# Nanobody contacts with a Pseudomonadota amino acid transporter

The target is a protein from Pseudomonadota annotated as an amino acid transporter, and the sequence used here may represent only one domain of it.

Target sequence: MYWNIGQRSRSACFSACHFNRMSTQMAIPDLDAWKAWHPVELARRLNAVHLPWCVVGGWALDLWHGAQTREHGDLEFTILREDFGTFRQAFDDLAFYTAHAGVVEKLPENQNAPSGIMQFWGFDRADGSWRIDMMIEPGTVESWAYKRKPSFKRPRAEMVTKTNDGIPYLNPSAVLLFKARDRRPKDQQDFDKALPKLPAAERAWLKGCPDVLGIGGHWTTVTIPRHLQTWPIPLNTTDEATHATSNRQPVHCRRPAWRR

Starting binder, a 118-residue nanobody: EVQLVESGGGVVQPGRSLRLSCAASGFTLSYYSMHWVRQAPGKGLEWIGNINFLGDTFYNPSLKSLVTISRDDSTNTLYLQMNSLRAEDTAIYYCARGGYTAGSFDYWGKGTLVTVSS

In silico complex, binder last:
């Protein structure tokens, strides 16, 4: 199974007829009962877990933007398969369910991730709500692999970055790649905010990706806003690290203009 | 809808202590890195310190022994305790919400004036 950013693998599928609503004559929680955690809640719970993970999806874009730009109905993050047991233990107050091929089924206590299952929803029985969408990425600690074509890879260190407070999140170009095939209206809003801000090298990488090449059309021809098209000489990314006042200068130099 | 309101400023004598408050509304304060910044008359902004979502505090080295930052999650309030106040601590004190990018602040309070004078 692969992580599909289209309607059938996420919140849009909650109301779609693709779920087998009769497959569980047993009591499955209401599939629409999402009260997702904030990424900070996730990071607090995983603070002692020193294994690879990262926030993905719409939240990853907002972490990259530097602030929350919209409401988020879910919280998606990825782990490596071999680490499933450790991550499940970090969420001992959640009951886990597999989400596969439009079917949601309870994962028995103490069972490892079944072969071929890549997506797990965490249910908070005390609150009666879904909190997290935990997904298995197909790569390794060294290599990020595109789940729809695993031969298409990049070093994982290039694909995961961190917020100032250490919350890891997926490279925005990869988030947009996952959204490219079956974009909903909110996915289009995400594209419109993110695409002009991508560095040129990342936009070129995205344009060359398998599912993006096959689509073509307006995304590959979208005009970059003029102020970004005339971006000056690329700034040295090490400027913050070159002087004793860097902590104060970044704060001082980056005061939001709207506050003036 | 996001608001930060500082209070507790005023005139204090040198050597005294003062606690400033920052009441936050429209967001959960403990989800963000929260900062104190001050501006002395005729000077630029000076970063005082922050408290992150884990509760860890970091301070400007020049102020480290004189200030303490804390928060109360039940009242959604940030605090700045200042000790052994000096005339050069006269400034407008701001609280600010940190963005996810280093050195970025997306919301600021209006500030509270502290005047240290005999």

The site on the target includes a mostly helical stretch from H38 to N47, a helix end and loop from D62 to Q68, and a strand-and-loop segment from T163 to Y169, along with residues near the C terminus. Both chains are numbered sequentially, without an antibody numbering scheme.

All structures and binding outcomes described here are computed predictions, not measurements. Each mutant is made from the template, meaning the best design so far, and is ranked against it.

## CDR side chains around target V40, R44 and N164

Mutant 1 combines Y to D at position 31 with A to S at position 102. In the template, Y31 of CDR1 lies against target H38, V40 and R44, while A102 of CDR3 touches target N164. The mutant ranks far lower and has no reliable predicted pose. Replacing a broad ring with a short carboxylate plausibly uncovers the nonpolar V40, although the two edits cannot be separated here.

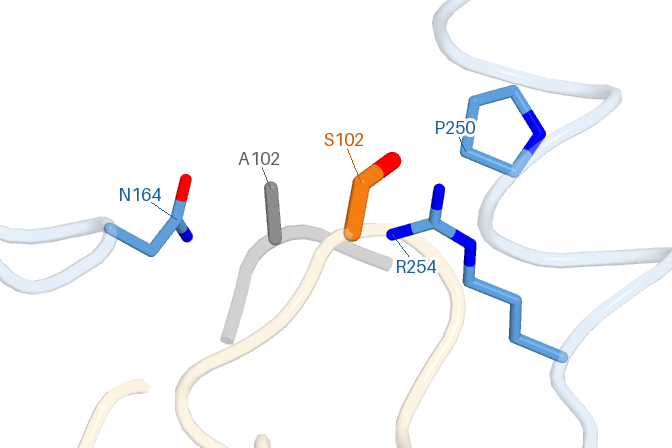
A to S at position 102 is overlaid on the template's pose near target N164, P250 and R254, with the old side chain gray, the new one orange and target residues blue. Only one of the repeated predictions is pictured each time, with dashes for its possible hydrogen bonds; the text counts only contacts that most of the models share.

Mutant 2 carries Y to Q at position 100. This CDR3 tyrosine rests on target D62, L63, G66, A67 and T163, hydrogen bonds to H38, and pairs its backbone with those of G66 and N164. Glutamine ranks far lower, leaving the binder's placement uncertain. It could in principle make the same backbone bonds, so the ring is probably what seats the loop.

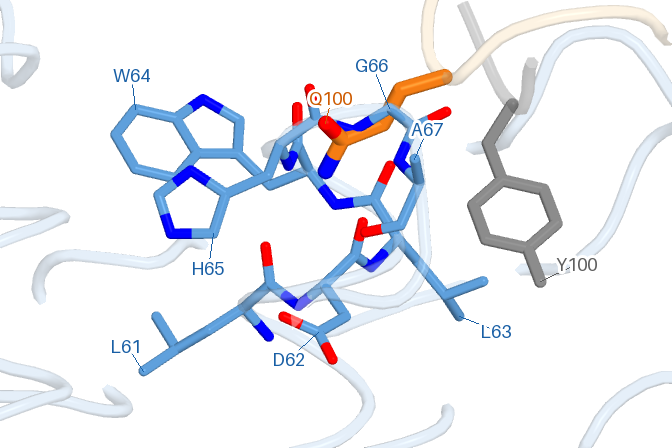
Y to Q at position 100 is overlaid on the template's pose beside target L61 through A67.

In mutant 3, Y to G at position 31 accompanies F to M at position 105. Binder Y31 covers target H38, V40 and R44, whereas F105 in CDR3 has no consistent target contact. The pair ranks far lower, and no dependable complex emerges. Glycine removes the ring and may loosen CDR1, but methionine could also disturb the support of CDR3.

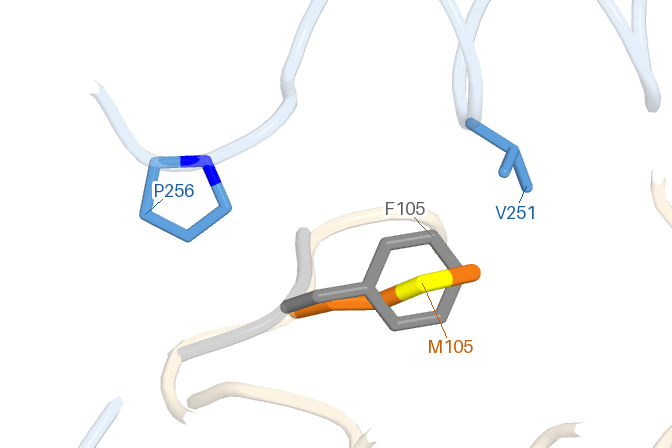
F to M at position 105 is shown on the template's pose with target V251 and P256.

Mutant 4 has L to A at position 54 and A to D at position 102. L54 in CDR2 leans on target R44 and N47, and binder A102 meets target N164. This design ranks lower. Its pose is unresolved, but lost leucine packing or an unsuitable negative charge in CDR3 could each contribute.

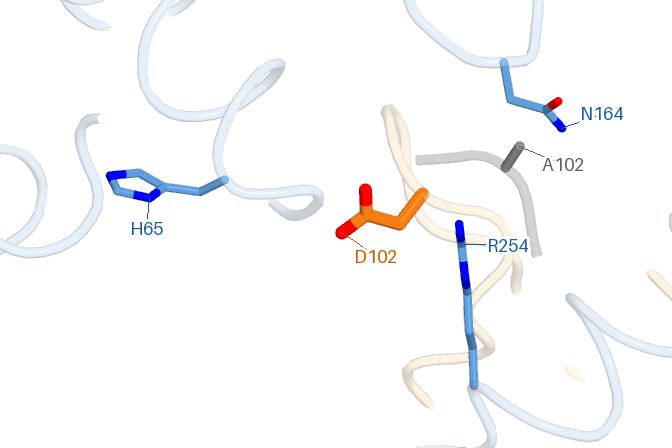
A to D at position 102 is shown on the template's pose with target H65, N164 and R254.

Mutant 5 pairs F to R at position 53 with F to S at position 105. Binder F53 sits among target V40, A43, R44, D165 and I167, with a backbone hydrogen bond to R44, while F105 makes no lasting contact. The result ranks far lower, without a trustworthy pose. Arginine seems poorly suited to a partly nonpolar patch beside the positive R44, though the serine may share responsibility.

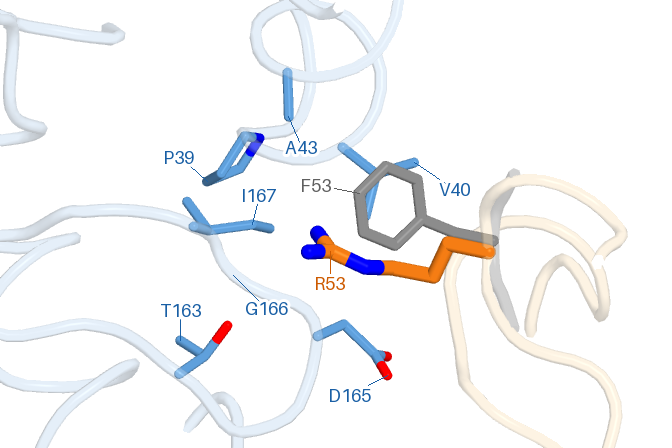
F to R at position 53 is overlaid on the template's pose among target V40, A43, D165 and I167.

Mutant 6 makes one CDR1 edit, S to D at position 30, where serine hydrogen bonds to target R44 through both backbone and side chain. Its rank is essentially unchanged, and the template keeps serine. In a shifted pose, aspartate retains the backbone bond and forms a salt bridge with R44. The cost of stripping water from the charges may offset their attraction.

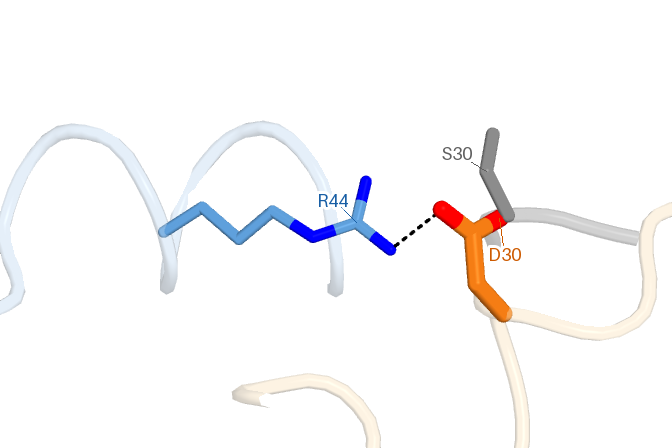
S to D at position 30 is shown with target R44.

Mutant 7 combines Y to F at position 32 with F to L at position 53. Binder Y32 only grazes target H38 and Q68, while F53 occupies the patch around target V40, A43 and I167. The mutant ranks far lower and cannot be placed with confidence. Hydrophobicity alone may be insufficient at position 53, but loss of the Y32 hydroxyl is another possible cause.

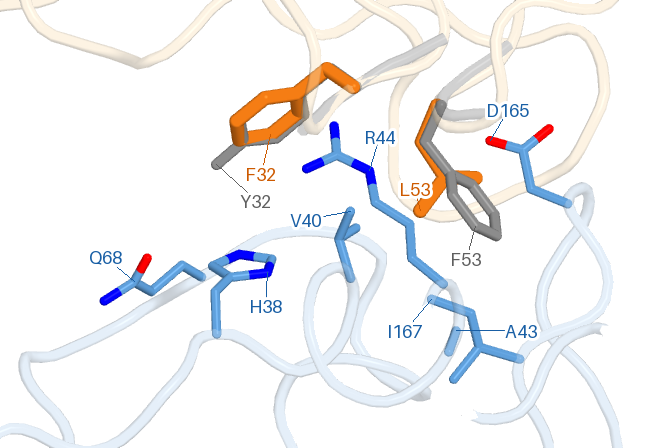
F to L at position 53 and Y to F at position 32 are overlaid on the template's pose near target H38, V40, R44, Q68 and I167.

Mutant 8 changes A to L at position 102, replacing the methyl group that touches target N164. It ranks lower, with no settled pose. A branched, wholly nonpolar side chain may fit poorly beside this polar loop residue.

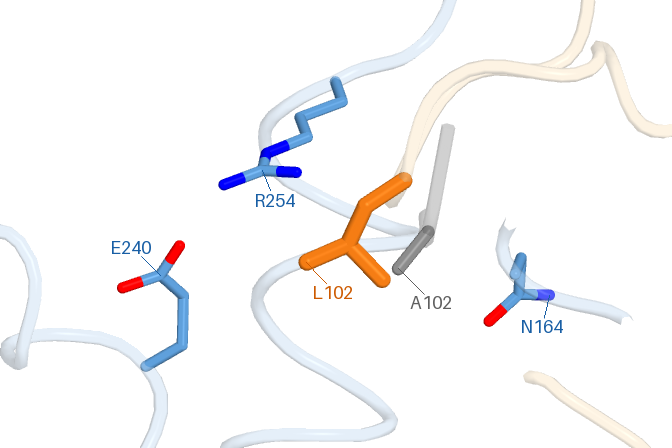
A to L at position 102 is shown on the template's pose with target N164, E240 and R254.

Mutant 9 carries S to F at position 33 and F to H at position 53. Binder S33 lightly brushes target D165, which F53 also contacts along with V40, A43, R44 and I167. Together the edits rank far lower, and the pose is again uncertain. Histidine's smaller, more polar ring may cover the patch less well, or the new phenylalanine may crowd D165.

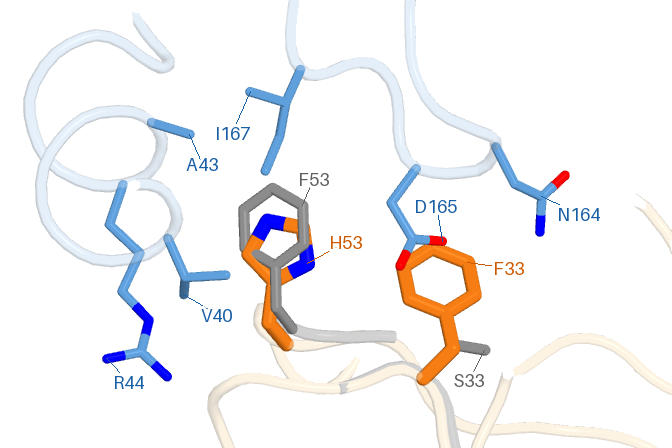
F to H at position 53 and S to F at position 33 are overlaid on the template's pose near target V40, R44, N164, D165 and I167.

## CDR3 and CDR2 along the target's N164 loop

Mutant 10 joins S to D at position 30 with G to N at position 103. Binder S30 hydrogen bonds to target R44, and G103 has no stable partner on the target. The mutant ranks about level with the template, so neither edit is kept. The pose shifts, D30 forms its salt bridge with R44, and N103 skims target N164 while A102 loses its packing there. Since the aspartate alone also changes little, asparagine appears roughly neutral in this background.

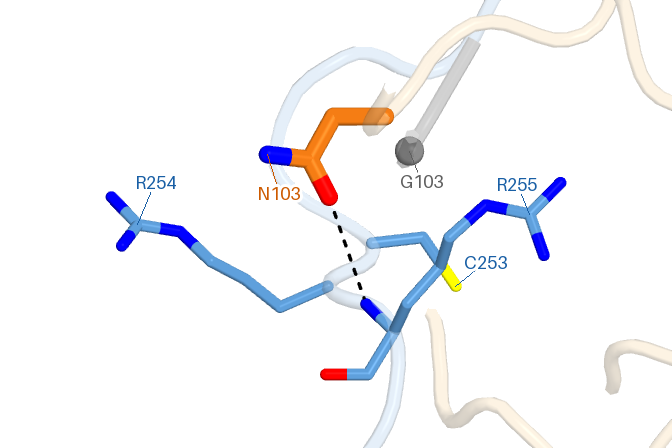
G to N at position 103 is shown near target C253, R254 and R255, with the old binder overlaid on the new pose.

Mutant 11 has A to K at position 102 and S to T at position 104. Binder A102 contacts target N164, whereas S104 has no persistent contact. This mutant ranks higher and becomes the template, carrying both edits forward. K102 still lies against N164, and T104 gains no regular partner. In the shifted pose, the backbone of binder S33 gains a hydrogen bond to target D165, while Y100 loses its backbone bond to target G66. Flexible, polar-tipped lysine may suit this position better than leucine, or threonine may adjust the loop, but neither edit can be credited alone.

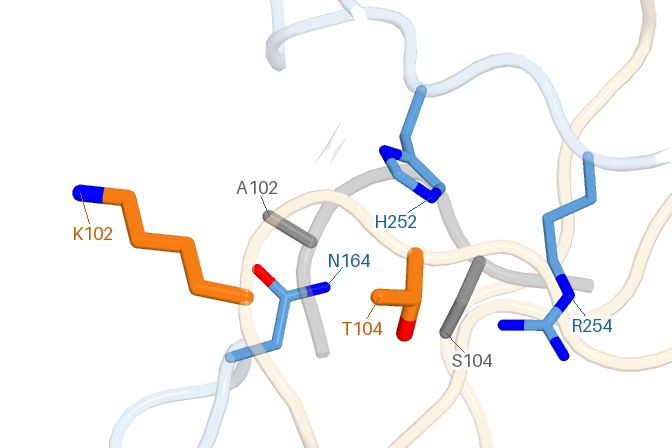
A to K at position 102 and S to T at position 104 are shown with target N164, H252 and R254.

Mutant 12 combines F to Y at position 53 with G to N at position 103. Binder F53 lies on target V40, A43, R44, D165 and I167, and G103 now just reaches target N164. The combination ranks higher, and both edits enter the template. The binder adopts a different pose, yet Y53 keeps the same partners and the backbone bond to R44. N103 makes glancing contact with target N164, W231, P232 and I233. Tyrosine preserves the six-membered ring, which probably explains why it is accepted, but these contacts do not establish which edit brings the gain.

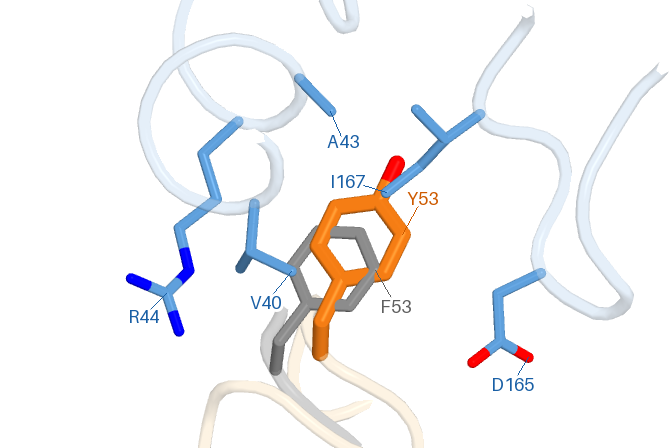
F to Y at position 53 is shown among target V40, A43, R44, D165 and I167.

## CDR1 and CDR3 against the target helices

Mutant 13 pairs Y to T at position 31 with F to Y at position 105. In the current template, Y31 lies against target H38, V40 and E41 and hydrogen bonds to E41, while F105 now rests on target W231 and I233. The mutant ranks far lower and yields no reliable pose. Threonine probably cannot span the tyrosine's contacts, and a hydroxyl at position 105 may be unwelcome among nonpolar neighbors.

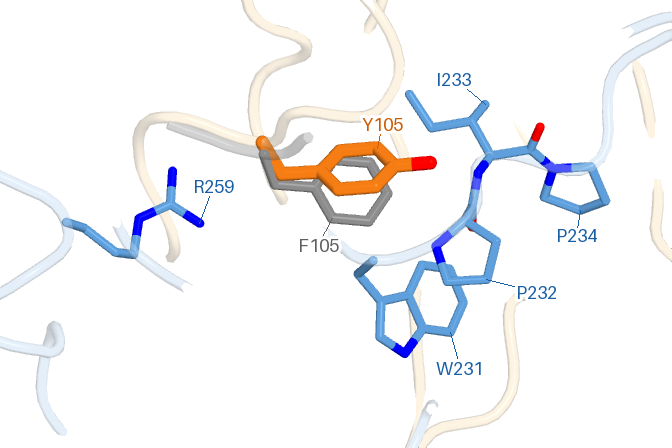
F to Y at position 105 is overlaid on the template's pose near target W231 through P234 and R259.

Mutant 14 makes the edits Y to V at position 31 and T to K at position 101. Binder Y31 engages target H38, V40 and E41. T101 hydrogen bonds to the backbone of target L63 and W64 and nestles against T163 and Y169. The design ranks far lower, with its placement undetermined. Valine lacks tyrosine's reach and hydroxyl, and lysine is likely too long to reproduce threonine's close fit at the helix end. Either could explain the drop.

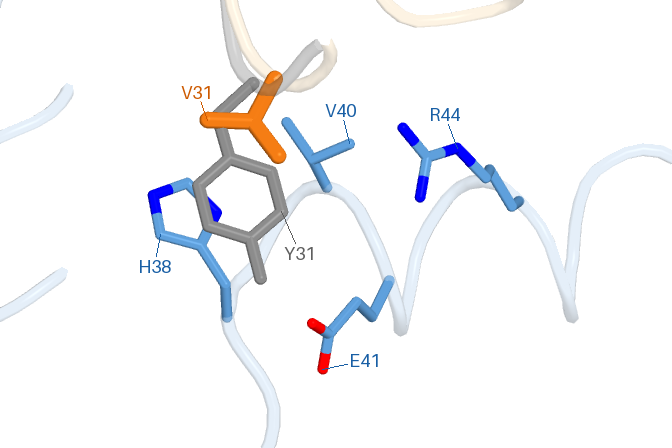
Y to V at position 31 is shown on the template's pose with target H38, V40, E41 and R44.

Mutant 15 introduces G to H at position 99, where the glycine backbone hydrogen bonds to target N164. Histidine ranks higher and is retained in the template. It keeps that bond, adds one to the backbone of target H65 and lies against G66. The pose shifts, and the hydrogen bonds from binder Y100 to target H38 and from T101 to the target L63 backbone disappear. The new contacts at the helix end apparently outweigh these losses, and replacing glycine may also stiffen CDR3.

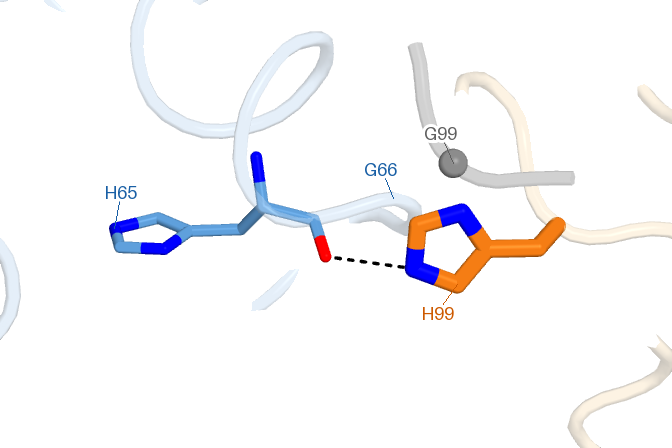
G to H at position 99 is shown beside target H65 and G66.

Mutant 16 carries only Y to D at position 31, replacing the residue that covers target H38, V40 and E41 and hydrogen bonds to E41. It ranks far lower. In the shifted pose, D31 touches only H38, and binder S30 loses its backbone bond to target R44. Lost ring packing and repulsion from E41 are likely causes. This isolated edit supports the inference that losing Y31 also contributes in mutants 1, 3, 13 and 14.

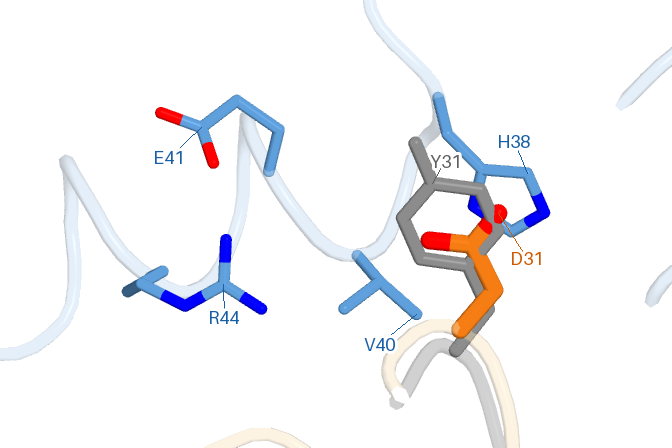
Y to D at position 31 is shown with target H38, V40, E41 and R44.

## The interface as a whole

The best design is mutant 15, which ranks far higher than the starting nanobody and has a confidently predicted interface. It differs from the start in carrying Y53, H99, K102, N103 and T104.

Final sequence: EVQLVESGGGVVQPGRSLRLSCAASGFTLSYYSMHWVRQAPGKGLEWIGNINYLGDTFYNPSLKSLVTISRDDSTNTLYLQMNSLRAEDTAIYYCARGHYTKNTFDYWGKGTLVTVSS

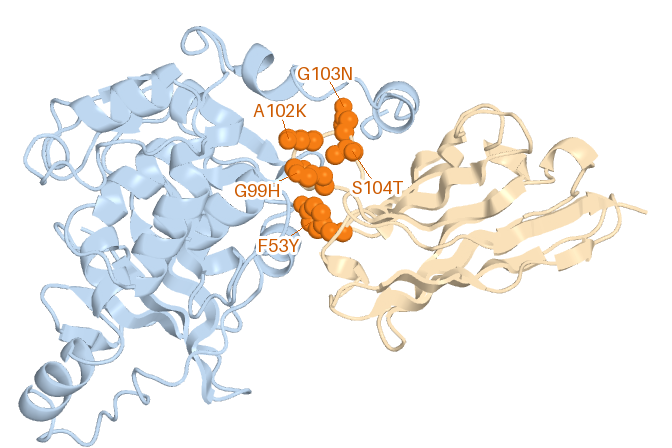
The final complex is shown with the target pale blue, the binder pale orange and side chains that differ from the start as orange spheres.

The predictions favor a binder built around aromatic side chains at positions 31, 53 and 100. Y31 covers target H38 and V40 and hydrogen bonds to E41. Tyrosine or phenylalanine at position 53 covers the patch formed by target V40, A43, R44, D165 and I167, although every edit there comes paired with another. Y100 lies across target L63, G66, A67 and T163.

Around these rings, the favored design uses polar groups to engage the target backbone: H99 bonds to H65, T101 to W64 and Y32 to Q68. Serine and aspartate at position 30 serve about equally beside target R44, on which L54 also rests. K102, N103 and T104 belong to the favored CDR3, but their individual contributions are unresolved.

The predictions most clearly disfavor giving up the ring at position 31 or 100, and they also disfavor leucine at 102. Paired edits suggest, less firmly, avoiding arginine, leucine or histidine at 53, alanine at 54, lysine at 101 and aspartate at 102.